Scientist: This site on urease subunit gamma from Jannaschia sp. scatters greasy and aromatic side chains among both acids and bases. How can an antibody Fv cover those patches while giving the charges suitable partners?

The target sequence: MNLTPREKDKLLISLAAMVARGRLERGCKLNHPEAIALITDYVVEGARDGRAVADLMEAGAHVITADQCMDGIAAMIHDVQVEATFPDGTKLVTVHHPIR

The starting Fv: VH: QVQLQQSGPEDVKPGASVKISCKASGYFIRSRYWIVNWVKQSPGKGLEWLAHIRSYNGKLYNPSLKSRATLTVDKSSSTVYLELRSLTSEDSSVYYCARDDDWISWTAMAYWGQGTTVTVSS VL: DIVMTQTPSSLPVSLGDQASISCRSSQSILDFDGINYLEWYLQKPGQSPKLLIYKASNRLSGVPDRFSGSGSGTDFTLKISRVEAEDLGIYYCFQMNDKEATFGAGTKLELK

This is the structural model for those sequences.
């Protein structure tokens, strides 16, 4: 069965987040794409759960900490913008200062 | 609904270690993102925040622990552990675990364990 | 380090009185998202603490509307519009950010 490009992108985000979580559990520090993927997954799954945009913007900044990331990653990532599907439609969620 | 069950009382001697457990029931094992805090209360005293552990090993410790504490998690049993080493009489206290709720605030301790009494005596 | 100062340490009241408890931080706890992450807890004798207020002013579901939280930055207040016997105990304010977490020393609400 073929997946659309958008469906492939969702799978890639989910897989990258799974890898990132596994690396954190082993004590590895995250690189740039792993940190983005994990925060993105948090927002996407929260939207599926029906959480409000404002709640996801707030909580998404506390999923991972700067010491869980490689040096400089926290400073490099100013925002994470996620197009997420909610029960009432697709919305943009922006997580400001997502790694602290 | 989340319920937190802590291990029973500990009577120990100075210099020993203790490992206190905090077992969650309810939706703890289905939630991917959580924060469990540990809070100390000495007899007749106020609350002191000690440490927390996040779902993917993010940890924060109160410097007052002087590196004598280790937080661990056993996901298979939905249990978080606080190990305290090199105990003194000042560590005689009730120790609480408490966790957040996704729908409230990451900083808010919405659910509390019953407390574990640790007594350090010569 | 952030220090949380509660006043008064003891607050004697009669039932039906209005009560006001202050919590002051040594530096602003207003986060960059515009939210003050300040909680209020009540601990009754022999019990675990219970959450009353989160994010400075939000009552937890099931908390009576006679409780209200207010304040921003460094100065926070918990008010009880009409004290009932079940409100007696020790009140704590609490702040947490990504670097530290601190309780106030507590305020004992007790009968005169």
């Amino acid at each position: 069965m073929n997946l659309t490009p958008r469906e492939k992108d969702k799978l890639l985000i989910s897989l990258a987040a799974m890898v990132a979580r596994g690396r954190l559990e082993r004590g590895c520090k995250l690189n740039h794409p792993e940190a983005i993927a994990l925060i993105t997954d948090y927002v996407v799954e929260g939207a599926r759960d029906g959480r409000a945009v404002a709640d996801l913007m707030e909580a998404g900044a506390h999923v991972i900490t700067a010491d869980q990331c490689m040096d400089g990653i926290a400073a490099m990532i100013h925002d994470v913008q996620v197009e997420a599907t909610f029960p009432d439609g697709t919305k943009l969620v922006t997580v400001h200062h997502p790694i602290r | 609904q989340v319920q937190l069950q802590q291990s029973g009382p500990e009577d120990v001697k100075p210099g020993a270690s203790v490992k206190i457990s905090c077992k969650a029931s309810g939706y703890f094992i289905r939630s991917r993102y959580w924060i469990v805090n540990w809070v100390k209360q000495s007899p007749g005293k106020g609350l002191e925040w000690l440490a927390h552990i996040r779902s993917y090993n993010g940890k924060l410790y109160n410097p007052s622990l002087k590196s004598r504490a280790t937080l661990t998690v056993d996901k298979s049993s939905s249990t978080v552990y606080l190990e305290l080493r090199s105990l003194t009489s000042e560590d005689s206290s009730v120790y609480y675990c408490a966790r957040d709720d996704d729908w409230i605030s990451w900083t808010a301790m919405a659910y509390w364990g019953q407390g574990t009494t640790v007594t350090v005596s010569s | 380090d952030i220090v949380m100062t509660q006043t008064p340490s003891s607050l004697p009241v009669s039932l039906g009185d209005q009560a006001s408890i202050s919590c002051r931080s040594s530096q602003s706890i207003l986060d960059f998202d515009g939210i003050n992450y300040l909680e209020w807890y009540l601990q009754k004798p022999g019990q675990s603490p219970k959450l009353l207020i989160y994010k400075a002013s939000n009552r937890l579901s099931g908390v009576p509307d006679r409780f209200s939280g207010s304040g921003s930055g460094t100065d926070f207040t918990l008010k009880i519009s009409r004290v009932e016997a079940e409100d007696l105990g020790i009140y704590y304010c609490f702040q947490m950010n990504d670097k530290e977490a601190t309780f106030g020393a507590g305020t004992k609400l007790e009968l005169k």

Colleague: We can compare mutants, though every structure and outcome here is a computational prediction and none comes from an assay. Numbering is sequential along each chain. Antibody residues are marked heavy or light, and unmarked residues are the target's.

Scientist: With the starting design as the incumbent, what about heavy Y33G+G58A+W106F with light F32L?

Colleague: That is predicted to be severely damaging, and no reliable binding pose emerges. In CDR-H1, heavy Tyr33 lies against Leu38, Tyr42 and Val63 and hydrogen-bonds to Asp41. In CDR-H3, heavy Trp106 hydrogen-bonds to His62. Glycine removes the first side chain and phenylalanine lacks the second's donor, but four mutations share the blame.

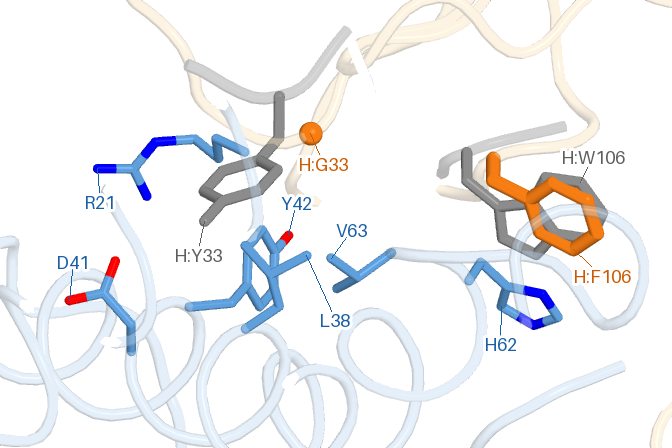
Heavy Y33G+W106F near target Leu38, Tyr42, His62 and Val63, with old side chains gray, new ones orange and target residues blue. Throughout, dashed lines are the polar contacts of just the one model drawn; the discussion ignores those that don't recur across predictions.

Scientist: And heavy R32D with light K55S?

Colleague: Heavy damage is predicted, with no dependable pose. Heavy Arg32 forms salt bridges with Asp41 and Glu45, as light Lys55 in CDR-L2 does with Glu58. Aspartate would face two acids and serine has no charge, which probably outweighs relieving the repulsion between heavy Arg32 and Arg21.

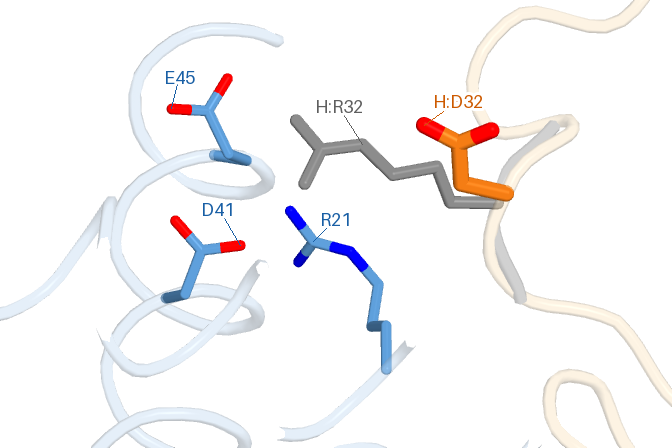
Heavy R32D with target Arg21, Asp41 and Glu45.

Scientist: How does heavy N57D+W103Y with light I35V+K55L fare?

Colleague: It is predicted to be very damaging, and its placement is uncertain. The bridge to Glu58 is again impossible, and light Ile35, which touches that glutamate, shrinks. Heavy Trp103 gives way to a smaller ring by Gly50 and Arg51, while heavy Asp57 could put an acid near Glu25.

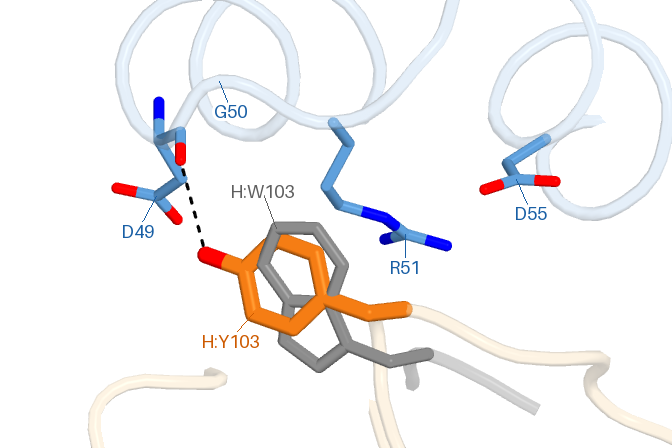
Heavy W103Y with target Asp49, Gly50 and Arg51.

Scientist: What of heavy Y56H with light F32I+D33N+K55S?

Colleague: This too is predicted to be strongly damaging, without a trustworthy pose. Heavy Tyr56 in CDR-H2 rests on Arg21, Leu24 and Glu25, where a smaller, more polar histidine may fit poorly. Light Lys55 is also gone, so the cause is ambiguous.

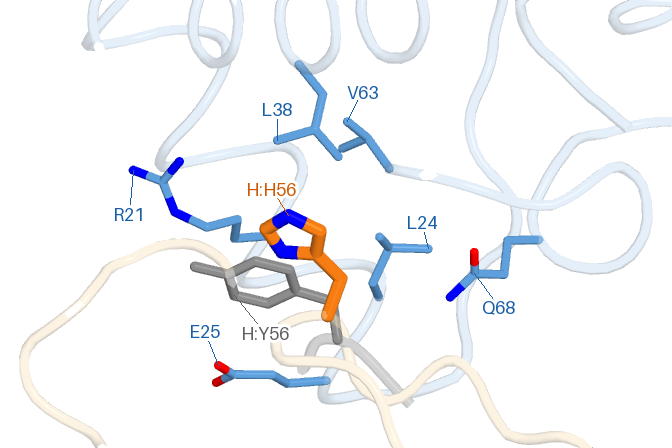
Heavy Y56H with target Arg21, Leu24 and Glu25.

Scientist: Suppose we take heavy Y56K+G58P with light F32S+D33L?

Colleague: The combination is predicted to be badly damaging, and the complex is ill defined. Lysine would bring positive charge toward Arg21, and proline may distort CDR-H2. Serine also removes the light Phe32 ring that covers His96, His97 and Arg100.

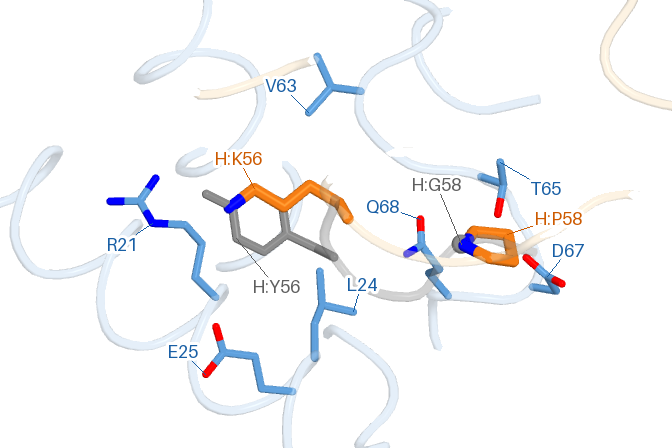
Heavy Y56K+G58P with target Arg21, Leu24, Glu25 and Gln68.

Scientist: And heavy Y56S with light F32L?

Colleague: The pair is predicted to be damaging, though less drastically, and it still lacks a credible pose. Leucine keeps light 32 hydrophobic, whereas serine is probably too small to cover Leu24 from heavy 56.

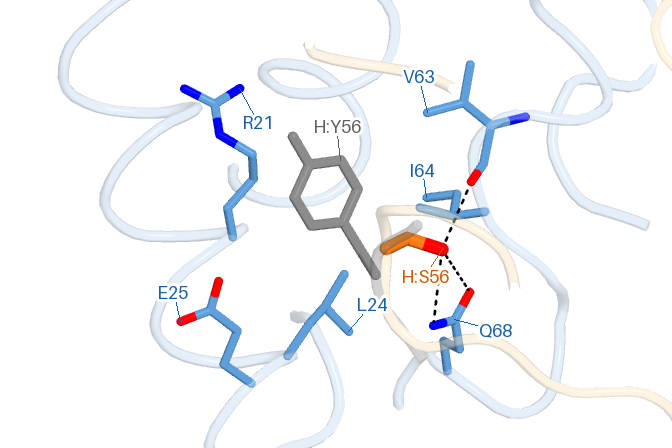
Heavy Y56S with target Arg21, Leu24 and Glu25.

Scientist: What happens with heavy Y56F+D102Q and light F32L+D98Q?

Colleague: They are predicted to be tolerated, about level with the incumbent, which stays. Heavy Phe56 keeps the tyrosine's packing, suggesting that the ring matters more than the hydroxyl, although the backbone hydrogen bond to Gln68 goes. Heavy Gln102 retains a backbone hydrogen bond with Arg51. Light Leu32 packs only against His97, and light Gln98 loses a hydrogen bond to His62, but new packing elsewhere may compensate.

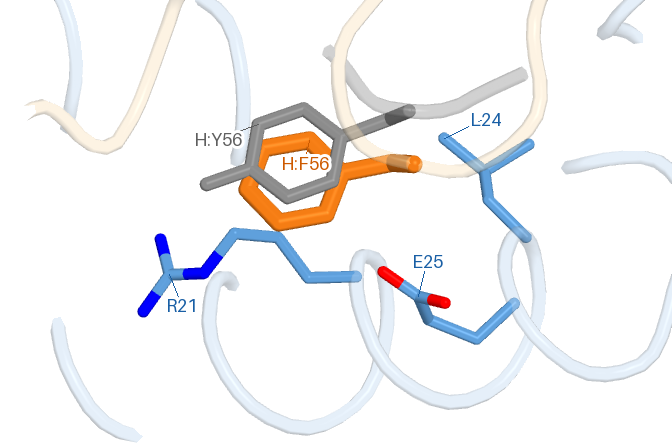
Heavy Y56F with target Arg21, Leu24 and Glu25.

Scientist: How about heavy Y56W+N57F+W103E with light D31Y?

Colleague: That mutant is predicted to be highly damaging and cannot be placed with confidence. Two bulkier neighbors may crowd CDR-H2 near Leu24, and replacing light Asp31 forfeits its salt bridge with Arg100.

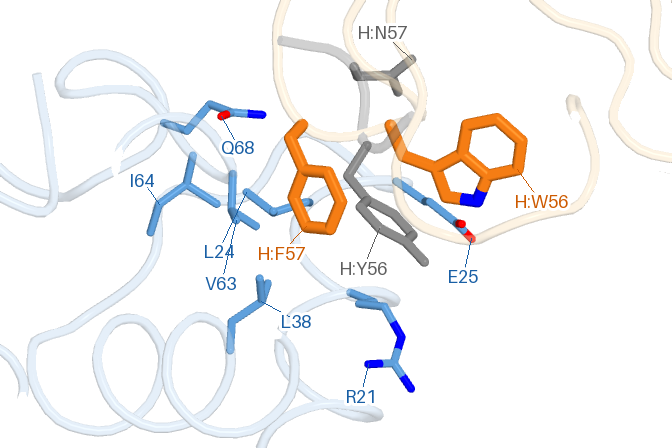
Heavy Y56W+N57F laid onto the earlier design's pose, with target Arg21, Leu24 and Glu25.

Scientist: And heavy Y33N+R54E?

Colleague: Severe damage is predicted, with no settled pose. Asparagine is a polar substitute for a ring facing Leu38, Tyr42 and Val63. Heavy Arg54 hydrogen-bonds to the His62 backbone, and glutamate cannot act as a donor in its place. Either could be responsible.

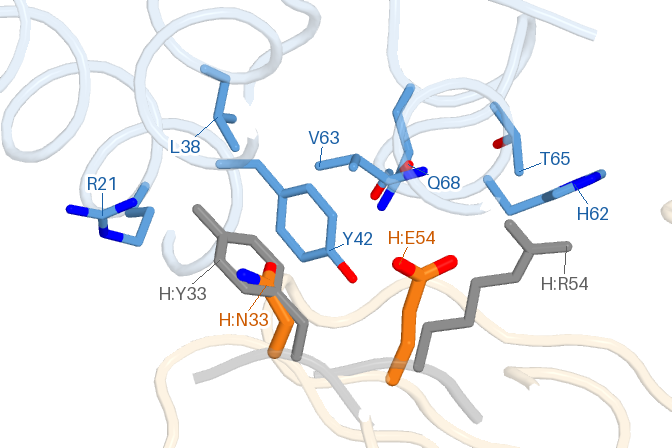
Heavy Y33N+R54E with target Tyr42, His62 and Val63.

Scientist: What does heavy D102E with light F32L do?

Colleague: It is predicted to be strongly advantageous and becomes the incumbent. Heavy Glu102 keeps the backbone hydrogen bond with Arg51 but stops packing there. Light Leu32 in CDR-L1 touches His97 and Arg100, releasing His96, and light Asp33 gains a salt bridge to Arg100. The smaller side chain may let that loop settle closer. Yet heavy Tyr33 and heavy Trp106 lose their hydrogen bonds, so the contacts only partly explain so large a gain.

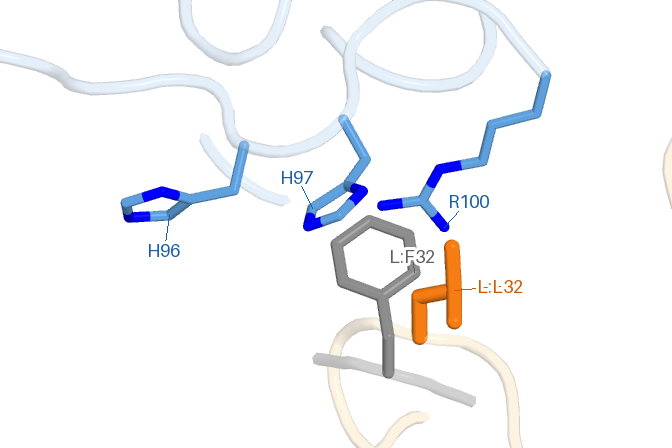
Light F32L with target His96, His97 and Arg100.

Scientist: On that background, what about heavy Y56A+N57S+W103M with light D31N?

Colleague: The set is predicted to be very damaging, leaving no convincing pose. Alanine strips the ring from Arg21 and Leu24, and asparagine neutralizes a salt-bridge partner of Arg100. Both are plausible costs, though neither is isolated.

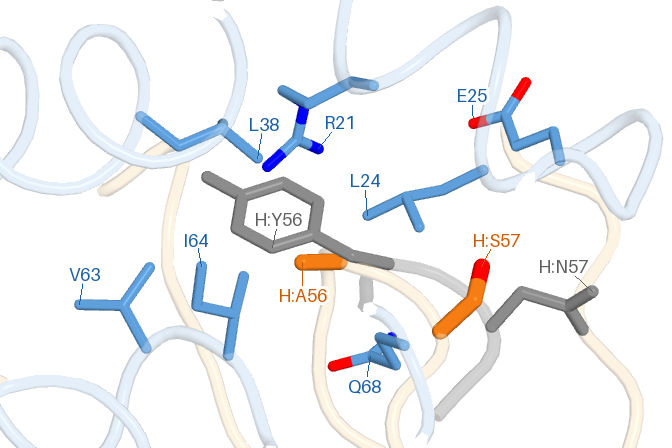
Heavy Y56A+N57S with target Arg21, Leu24 and Glu25.

Scientist: And heavy Y33I+Y56I?

Colleague: These are predicted to be seriously damaging, with the pose unresolved. Both positions stay hydrophobic, so that alone appears insufficient. Isoleucine branches near the backbone and may not reproduce a ring's fit against Tyr42 and Val63, or against Arg21 and Leu24.

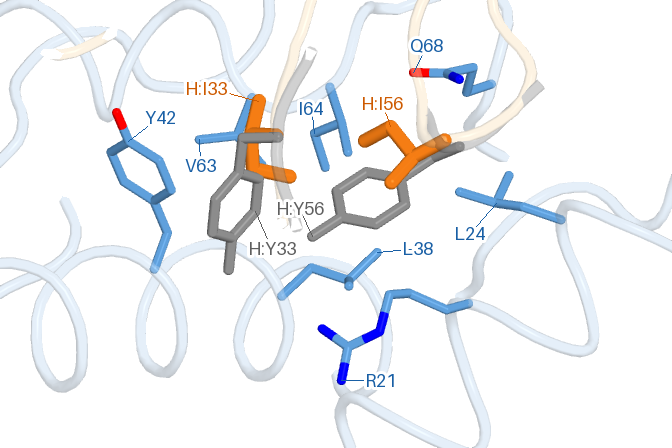
Heavy Y33I+Y56I with target Arg21, Leu24, Tyr42 and Val63.

Scientist: What about heavy Y33L with light D33N?

Colleague: This pair is predicted to be advantageous, and it takes over as the incumbent. Heavy Leu33 preserves the packing on Tyr42 and Val63, so a ring appears unnecessary there. Light Asn33 holds Arg100 by a hydrogen bond in place of a salt bridge. Heavy Glu102 now touches and hydrogen-bonds to Tyr42, perhaps because leucine leaves room, and heavy Arg30 bonds to the Asp49 backbone.

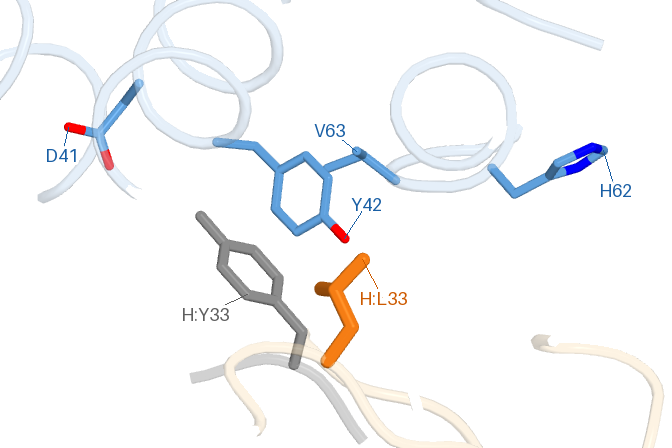
Heavy Y33L with target Tyr42 and Val63.

Scientist: And heavy R30E+S31F+W103D with light D98E?

Colleague: Together they are predicted to be advantageous, giving a new incumbent. Heavy Phe31 packs against Glu45, where serine had no lasting contact, and light Glu98 in CDR-L3 keeps the aspartate's hold on His62 and Arg100. Heavy Tyr56 gains Val63, and heavy Asn57 gains Glu25. However, heavy Glu30 and heavy Asp103 give up their predecessors' contacts, and heavy Arg32 loses its Asp41 bridge and nears the like-charged Arg51. The added packing may outweigh this, but no single mutation earns the credit.

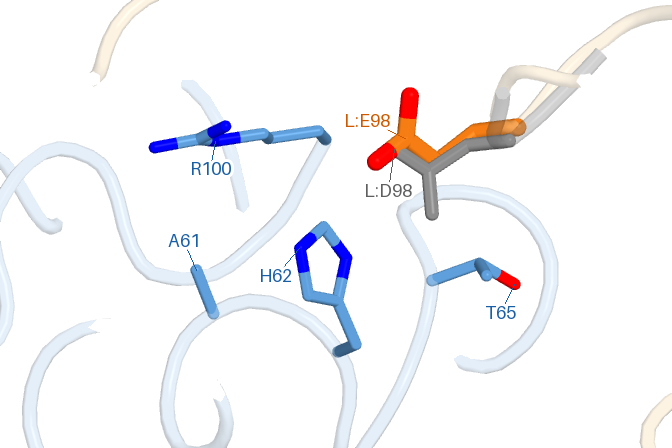
Light D98E with target His62 and Arg100.

Scientist: How does heavy L33W+N57K+W106Y with light D31T fare?

Colleague: It is predicted to be sharply damaging, and no firm pose results. Tryptophan may overfill the space by Tyr42 and Val63, tyrosine may not reproduce heavy Trp106's grip on His62, and threonine cannot form a salt bridge with Arg100.

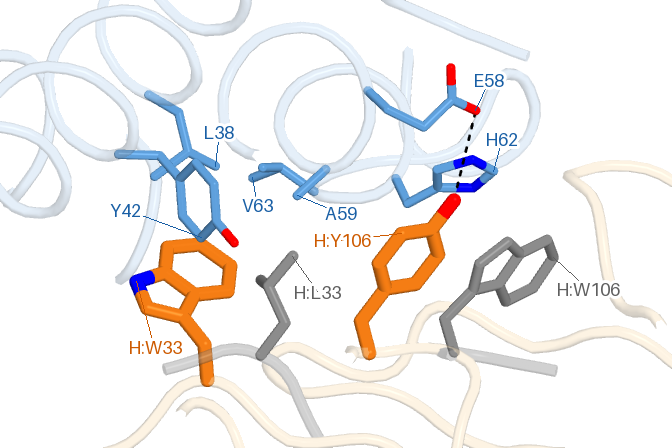
Heavy L33W+W106Y with target Tyr42, His62 and Val63.

Scientist: Which design comes out best overall?

Colleague: The one carrying heavy R30E+S31F+Y33L+D102E+W103D and light F32L+D33N+D98E. It is predicted to be far better than the start, with a confidently modelled interface.

Its sequence: VH: QVQLQQSGPEDVKPGASVKISCKASGYFIEFRLWIVNWVKQSPGKGLEWLAHIRSYNGKLYNPSLKSRATLTVDKSSSTVYLELRSLTSEDSSVYYCARDDEDISWTAMAYWGQGTTVTVSS VL: DIVMTQTPSSLPVSLGDQASISCRSSQSILDLNGINYLEWYLQKPGQSPKLLIYKASNRLSGVPDRFSGSGSGTDFTLKISRVEAEDLGIYYCFQMNEKEATFGAGTKLELK

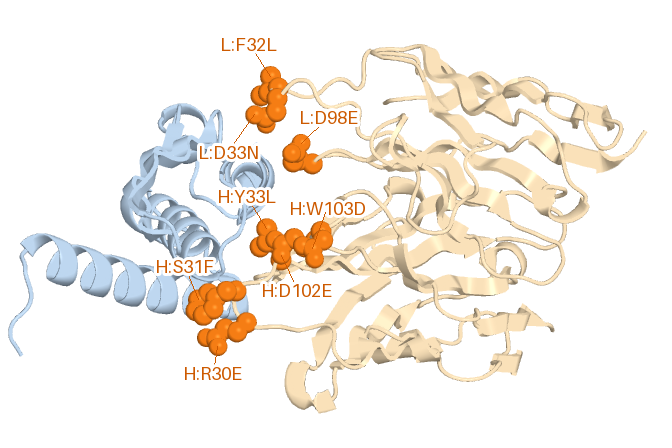
The whole final complex, with the target pale blue, the binder pale orange and side chains that differ from the start as orange spheres.

Scientist: So what does this target want from a binder?

Colleague: The predictions favor well-fitted hydrophobic side chains: tyrosine or phenylalanine at heavy 56 over Arg21 and Leu24, leucine at heavy 33 against Tyr42 and Val63, leucine at light 32 by His97, and perhaps phenylalanine at heavy 31.

Around these, they favor complementary charges. Heavy Glu102 pairs with Arg51 in the final model, light Asp31 with Arg100, light Lys55 with Glu58, and the unvaried framework residue heavy Lys75 with Glu25. His62 takes hydrogen bonds from heavy Arg54, heavy Trp106, light Tyr37 and light Glu98. The tryptophan at heavy 103 appears dispensable.

They disfavor tiny, polar or oversized residues at heavy 33, anything unlike a benzene ring at heavy 56, an acid at heavy 32 or 54, and replacing light Asp31, light Lys55 or heavy Trp106. Each of those warnings is an inference, because the mutations always come in groups.